# Engineering a minibinder against a JAB domain protein

The target was a JAB domain-containing protein from Faecalibacterium, possibly a single domain of it. Its binding site combined nonpolar and charged helical surfaces with an exposed strand edge.

Target sequence: MNICSEAVIDSIRQGVSNIPPESGGILGGRNDVVTNICLDKGILGKHPCSYTPDTRFLNQKINQWAETGIQFMGMFHVHFGGTESLSEGDKEYIVRIMEVMPKKIGCLYFPVVVMPERKVVAYKAVRNNEKVVIKRDCIKCQGGT

Starting binder, 66 residues with three helices: QSDEEESLSSEDVDRRLPGVTEEQREAFRRLRRRMRRRLERGEVEIMDYVRAVREFLEEIRRLLQQ

Co-folded model of the target and the binder:
Amino acid sequence: MNICSEAVIDSIRQGVSNIPPESGGILGGRNDVVTNICLDKGILGKHPCSYTPDTRFLNQKINQWAETGIQFMGMFHVHFGGTESLSEGDKEYIVRIMEVMPKKIGCLYFPVVVMPERKVVAYKAVRNNEKVVIKRDCIKCQGGT
Amino acid sequence: QSDEEESLSSEDVDRRLPGVTEEQREAFRRLRRRMRRRLERGEVEIMDYVRAVREFLEEIRRLLQQ
Repeated sequence: MNICSEAVIDSIRQGVSNIPPESGGILGGRNDVVTNICLDKGILGKHPCSYTPDTRFLNQKINQWAETGIQFMGMFHVHFGGTESLSEGDKEYIVRIMEVMPKKIGCLYFPVVVMPERKVVAYKAVRNNEKVVIKRDCIKCQGGT
Repeated sequence: QSDEEESLSSEDVDRRLPGVTEEQREAFRRLRRRMRRRLERGEVEIMDYVRAVREFLEEIRRLLQQ
């Protein structure tokens, strides 16, 4: 996952809540580089151990981004208890999201913020024909100009 | 370094829904197709689709706990 600045990761790592309910957010950028994030506190759902997105808030942000050429690039959320891996539910969720993306969007990122360490682990989902390939990805800061 | 990679189709994910009947699976396919068309027409937005998918998965979990 390419980021334009270390501030992207610092914003994700420091911005998410370390107590339930899980928080998350969305990623935005251009040319496969994350340049924007939007933190989402979520809404209180029936299940305190899962992230429930504030859809109205996030849709408004995605639309604002689109007006300035910033594309939706994925979503992040918190894992409590030190779990770095994606759950089966996470993988199903990622596949369903990729299914509805326009064909020109072949890749999205799904970082996890692992608590209590506040470690950001990047996951990349790539469309390959009728399948979605999900793998752990490195985080790379774009160098200077 | 363990570079674990998993390749999943929509059919693979549909098969991982335990306790789901073929009728329920087919209803979910219709919901997804309808929501995809709405997204393409601009009638709904991406986070609305995301919520619809989560609500379906939560309903499946709830039925399995009964």

All structures and binding changes were computed, not measured. Each candidate was made from the reference, the best design so far, and its substitutions were carried forward only if it replaced that reference.

## 1. V13L+R54S

With V13L+R54S in place, the binder was predicted to bind better, and it became the reference. In helix 1, leucine kept valine's packing against target E92, V95 and R96. In helix 3, serine gave up arginine's contacts with target Y51, while elsewhere binder D12 gained a salt bridge to target K131. Neither substitution could be credited alone.

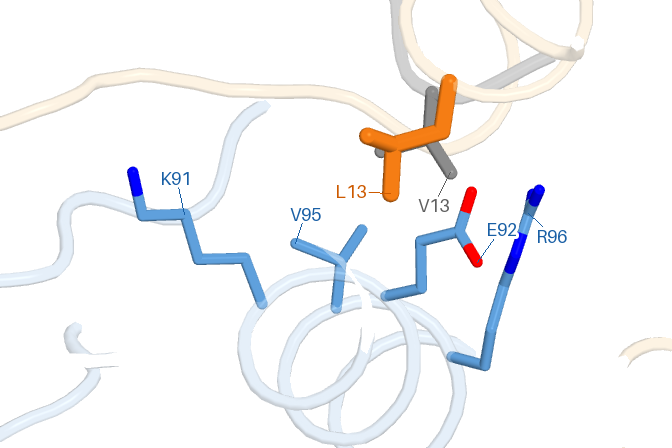
V13L beside target K91, E92, V95 and R96, with the old side chain gray, the new orange and target residues blue. Here and below, any dashes link polar atoms that lie close in one sampled model; the text goes by what most predictions agree on, which may be fewer bonds.

## 2. R32K+E45N+L64R

Between the reference and R32K+E45N+L64R, the better predicted binder was the reference. Lysine in helix 2 kept the salt bridge to target E99 but lost packing against R96. Asparagine in the loop still hydrogen-bonded to target N63, and position 64 lay outside the interface.

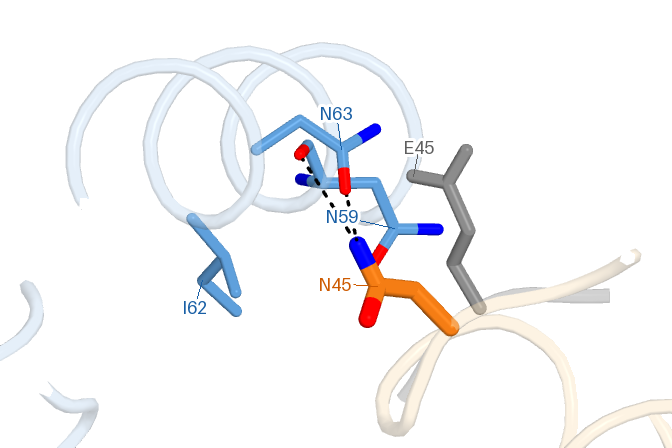
E45N beside target N59, I62 and N63.

## 3. R51E

The predicted effect of R51E on affinity was beneficial, and it was kept. This helix 3 position still rested against target T55 but now also hydrogen-bonded to it. A carboxylate can accept a bond from the threonine hydroxyl, which may explain the gain.

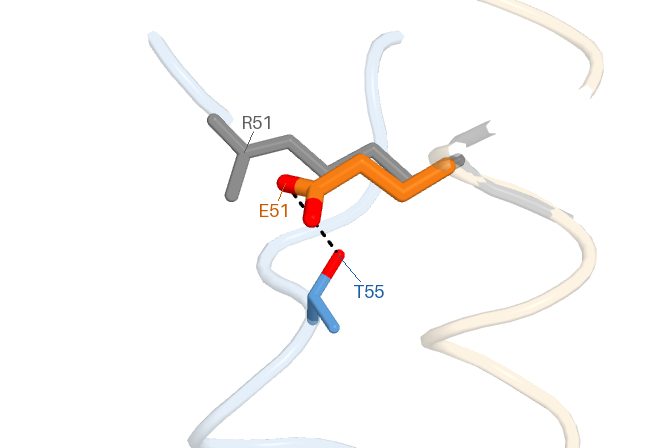
R51E beside target T55.

## 4. I46L

Once the binder acquired I46L, the modelled complex was more stable, giving a new reference. Isoleucine, at the start of helix 3, had only grazed the target, whereas leucine packed against target F72 and M101. Branching farther from the backbone probably suited this nonpolar patch.

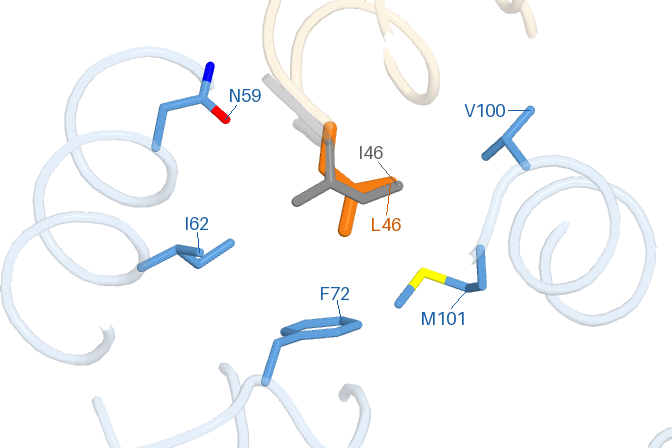
I46L among target N59, I62, F72, V100 and M101.

## 5. R25L

The model suggested that R25L lowered affinity, so it was dropped. Neither residue at this helix 2 position steadily touched the target. Binder Y49 lost its hydrogen bond to the backbone of target R96, so the effect may have been indirect.

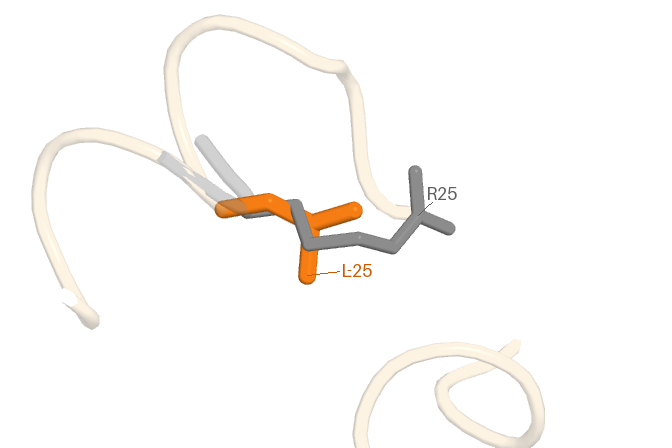
R25L, with no target residue close enough to draw.

## 6. E5W+R36L+D48H

Carrying E5W+R36L+D48H, the candidate was predicted to bind far worse. Tryptophan made new loop contacts but sacrificed the salt bridge to target K135. Leucine lost a hydrogen bond to the backbone of target E99, and histidine lost one to target N59. Added packing apparently could not repay these polar losses.

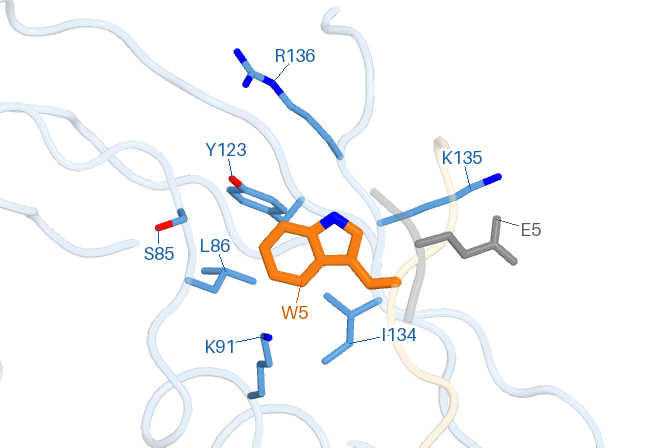
E5W near target K91, I134 and K135.

## 7. F28V

Of the reference and F28V, the reference was by far the better predicted binder. Phenylalanine in helix 2 had lain against target R96, which valine failed to reach. Binder Y49 also lost its hold on that arginine, suggesting a wider disturbance.

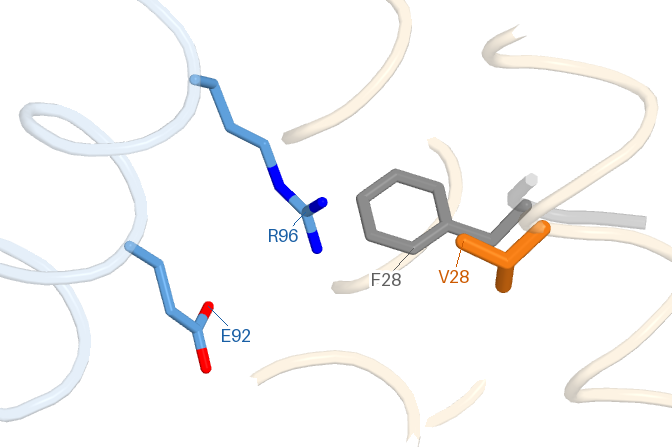
F28V near target E92 and R96.

## 8. Q24H

The expected effect of Q24H on affinity was detrimental. Neither side chain at this helix 2 position made steady target contact. Binder S54 lost its contacts with target Y93, but no direct cause was evident.

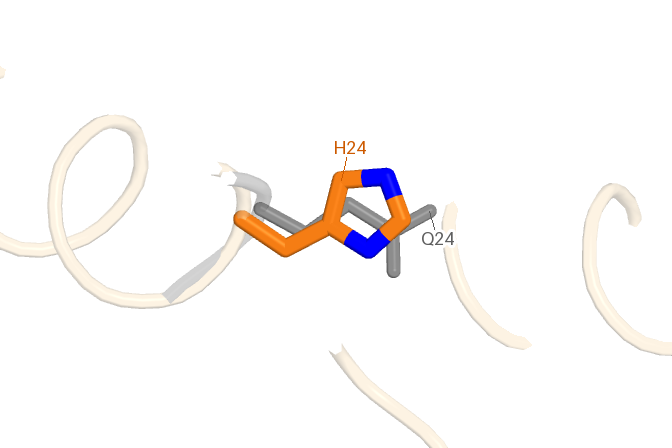
Q24H, with no target residue in drawing range.

## 9. S2E+L17Y+L57F

With S2E+L17Y+L57F, the computed complex was far less stable. Tyrosine added a hydrogen bond to target E92, phenylalanine kept leucine's packing on that residue, and position 2 remained unengaged. The two rings may have crowded the site, since bonds to target R96 and K135 disappeared elsewhere.

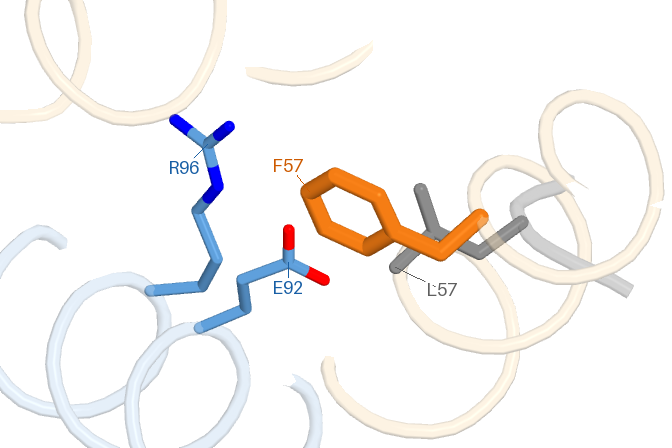
L57F beside target E92 and R96.

## 10. R32K+M47F+Y49N

The model indicated that R32K+M47F+Y49N left affinity much lower. Phenylalanine occupied roughly methionine's patch around target L58 and M75. Asparagine lost tyrosine's packing and hydrogen bond to target R96, and lysine also stopped packing there. Uncovering that arginine was a plausible cause.

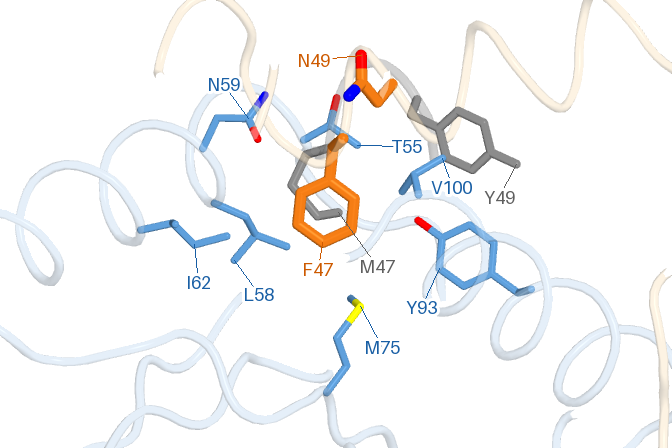
M47F+Y49N near target T55, L58, N59, I62, M75, Y93 and V100.

## 11. E5V+L8Y+R36I

With E5V+L8Y+R36I in place, predicted binding was far weaker. Tyrosine preserved the loop's backbone pairing with target V132. However, valine lost the salt bridge to target K135 and isoleucine the hydrogen bond to target E99, echoing candidate 6.

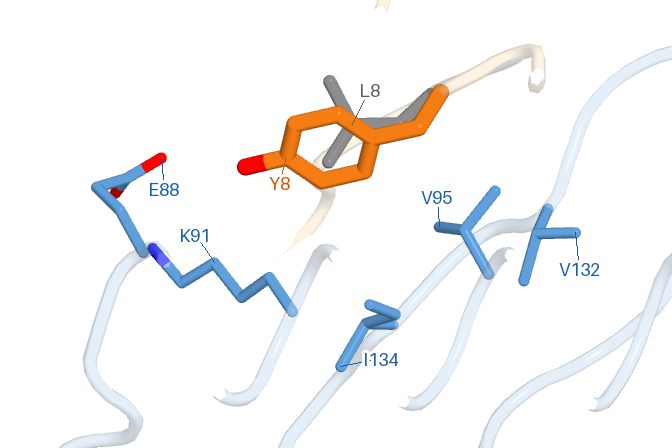
L8Y among target E88, K91, V95, V132 and I134.

## 12. Q24H+F28L+I60L

Between the reference and Q24H+F28L+I60L, the better predicted binder was the candidate, which became the reference. None of the new residues steadily touched the target, although binder S7, S10 and L13 gained contacts with target K131, E99 and K91, respectively. Leucine, like valine earlier, lost the packing on target R96, so that loss alone was unlikely to explain candidate 7. Leucine may have supported the helix better than valine.

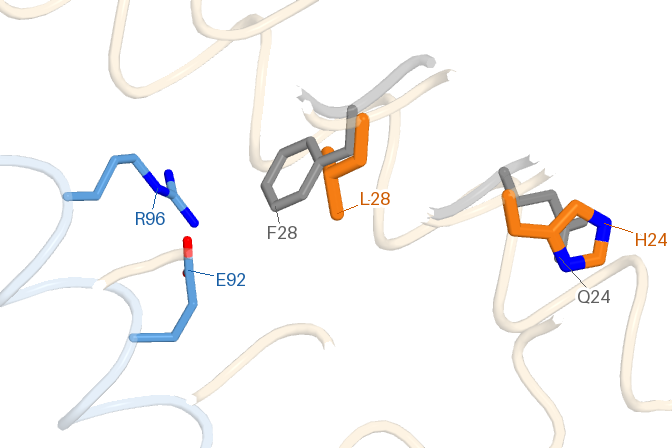
F28L+Q24H, shown with target E92 and R96.

## 13. D48H+S54E

The computed effect of D48H+S54E on affinity was strongly detrimental. Histidine again lost the hydrogen bond to target N59. Glutamate gave up serine's bond to target R96 and brought negative charge near target E92, probably causing repulsion.

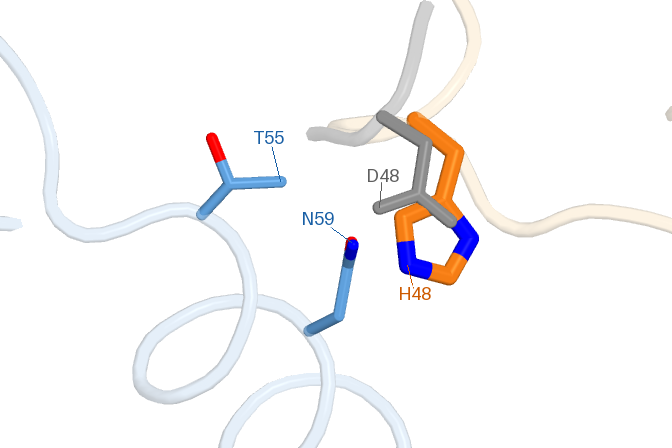
D48H beside target T55 and N59.

## 14. L13I+R61Y

Once the binder acquired L13I+R61Y, the modelled complex was less stable. Isoleucine retained packing on target E92 and V95 but not K91, perhaps because it branches nearer the backbone. Tyrosine lost arginine's marginal contact with target H47.

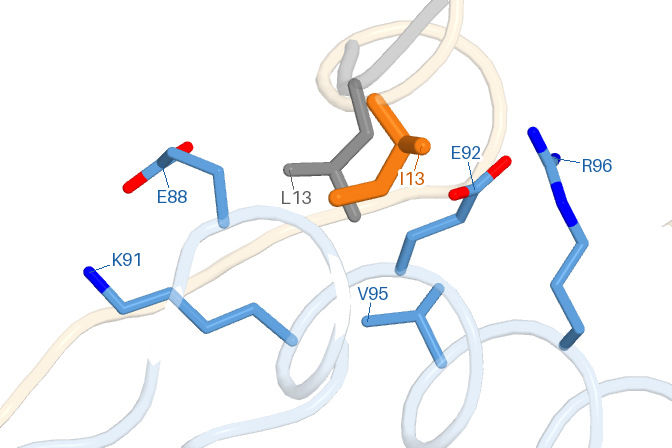
L13I among target E88, K91, E92, V95 and R96.

## 15. L17I

The model suggested that L17I left affinity about where it was, and the reference stood. Neither isomer at this loop position engaged the target steadily.

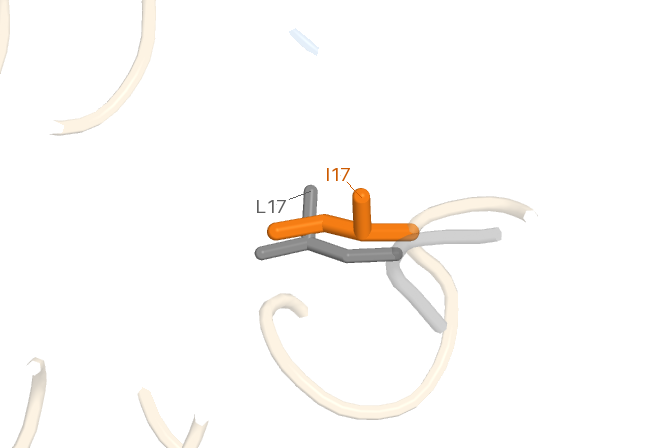
L17I, with no target residue near enough to show.

## 16. R36E+E45D+E55D

Bearing R36E+E45D+E55D, the candidate was expected to bind far worse. Both aspartates preserved the earlier bonds, to target N63 and K46. The charge reversal at position 36 removed the hydrogen bond to target E99, making it the likeliest cause, though it was not tested alone.

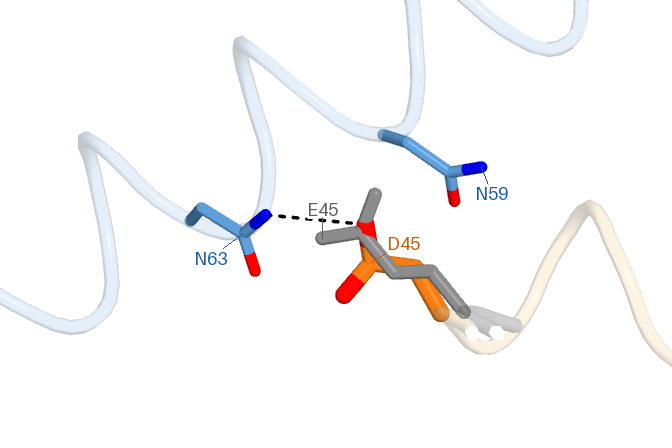
E45D beside target N59 and N63.

## 17. L8I+E45V+L57I

Of the reference and L8I+E45V+L57I, the reference was predicted to bind much better. Valine could not reproduce glutamate's hydrogen bond to target N63. Packing at position 8 shifted from target K91 to V95, while position 57 remained peripheral.

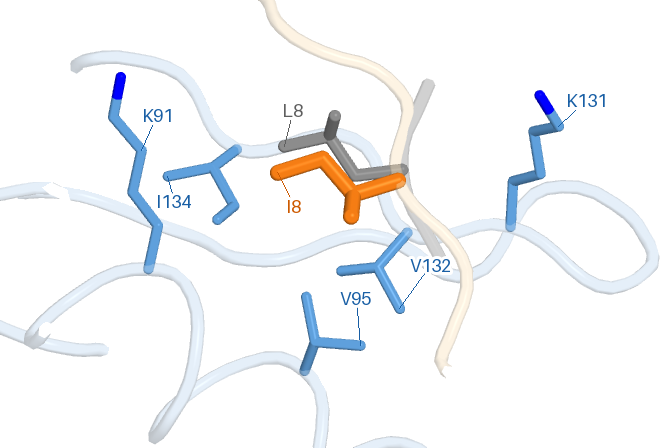
L8I among target K91, V95, K131, V132 and I134.

## 18. L17I+R25L+L31F

The predicted effect of L17I+R25L+L31F on affinity was beneficial, and all three were kept. None of these positions steadily touched the target before or after, so contacts did not explain the gain. Alone, L17I had been neutral and R25L unfavorable in an earlier reference, suggesting an effect of L31F or of the combination within the binder.

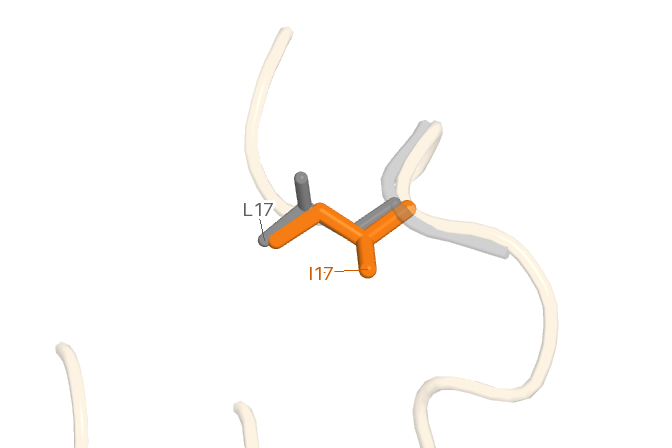
L17I, with no target residue close enough to draw.

## What the target wants from a binder

Candidate 18 was the best design overall, with far better predicted binding than the start.

Final sequence: QSDEEESLSSEDLDRRIPGVTEEHLEALRRFRRRMRRRLERGEVELMDYVEAVSEFLEELRRLLQQ

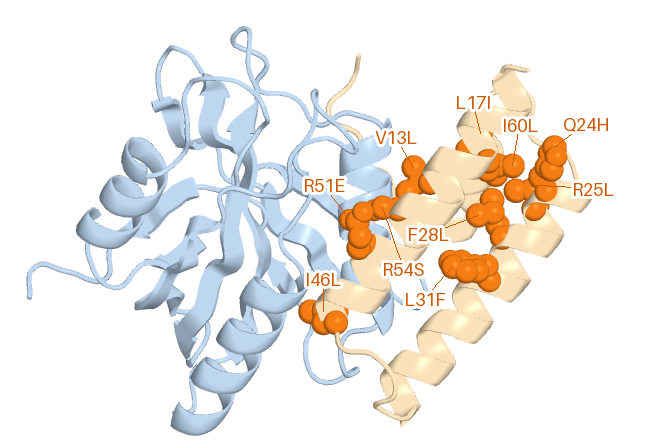
The final complex, with the target pale blue, the binder pale orange and side chains changed from the start as orange spheres.

The predictions favored a nonpolar center on helix 3: L46 against target F72 and M101, M47 against target L58 and M75, and Y49, V50 and V53 around target R96. Beside it they favored hydrogen-bonding residues at binder positions 45 and 48, glutamate at 51 and a small serine at 54.

Farther out, the favored designs held leucine at 13, paired the backbone of L8 with target V132, and matched charges, with E5 facing target K135 and R36 facing target E99. Candidates that stripped these polar contacts, added acid at 54 or shrank Y49 fared poorly, although always with several substitutions at once. Valine at 28 was disfavored on its own, and positions away from the interface were best judged in combination.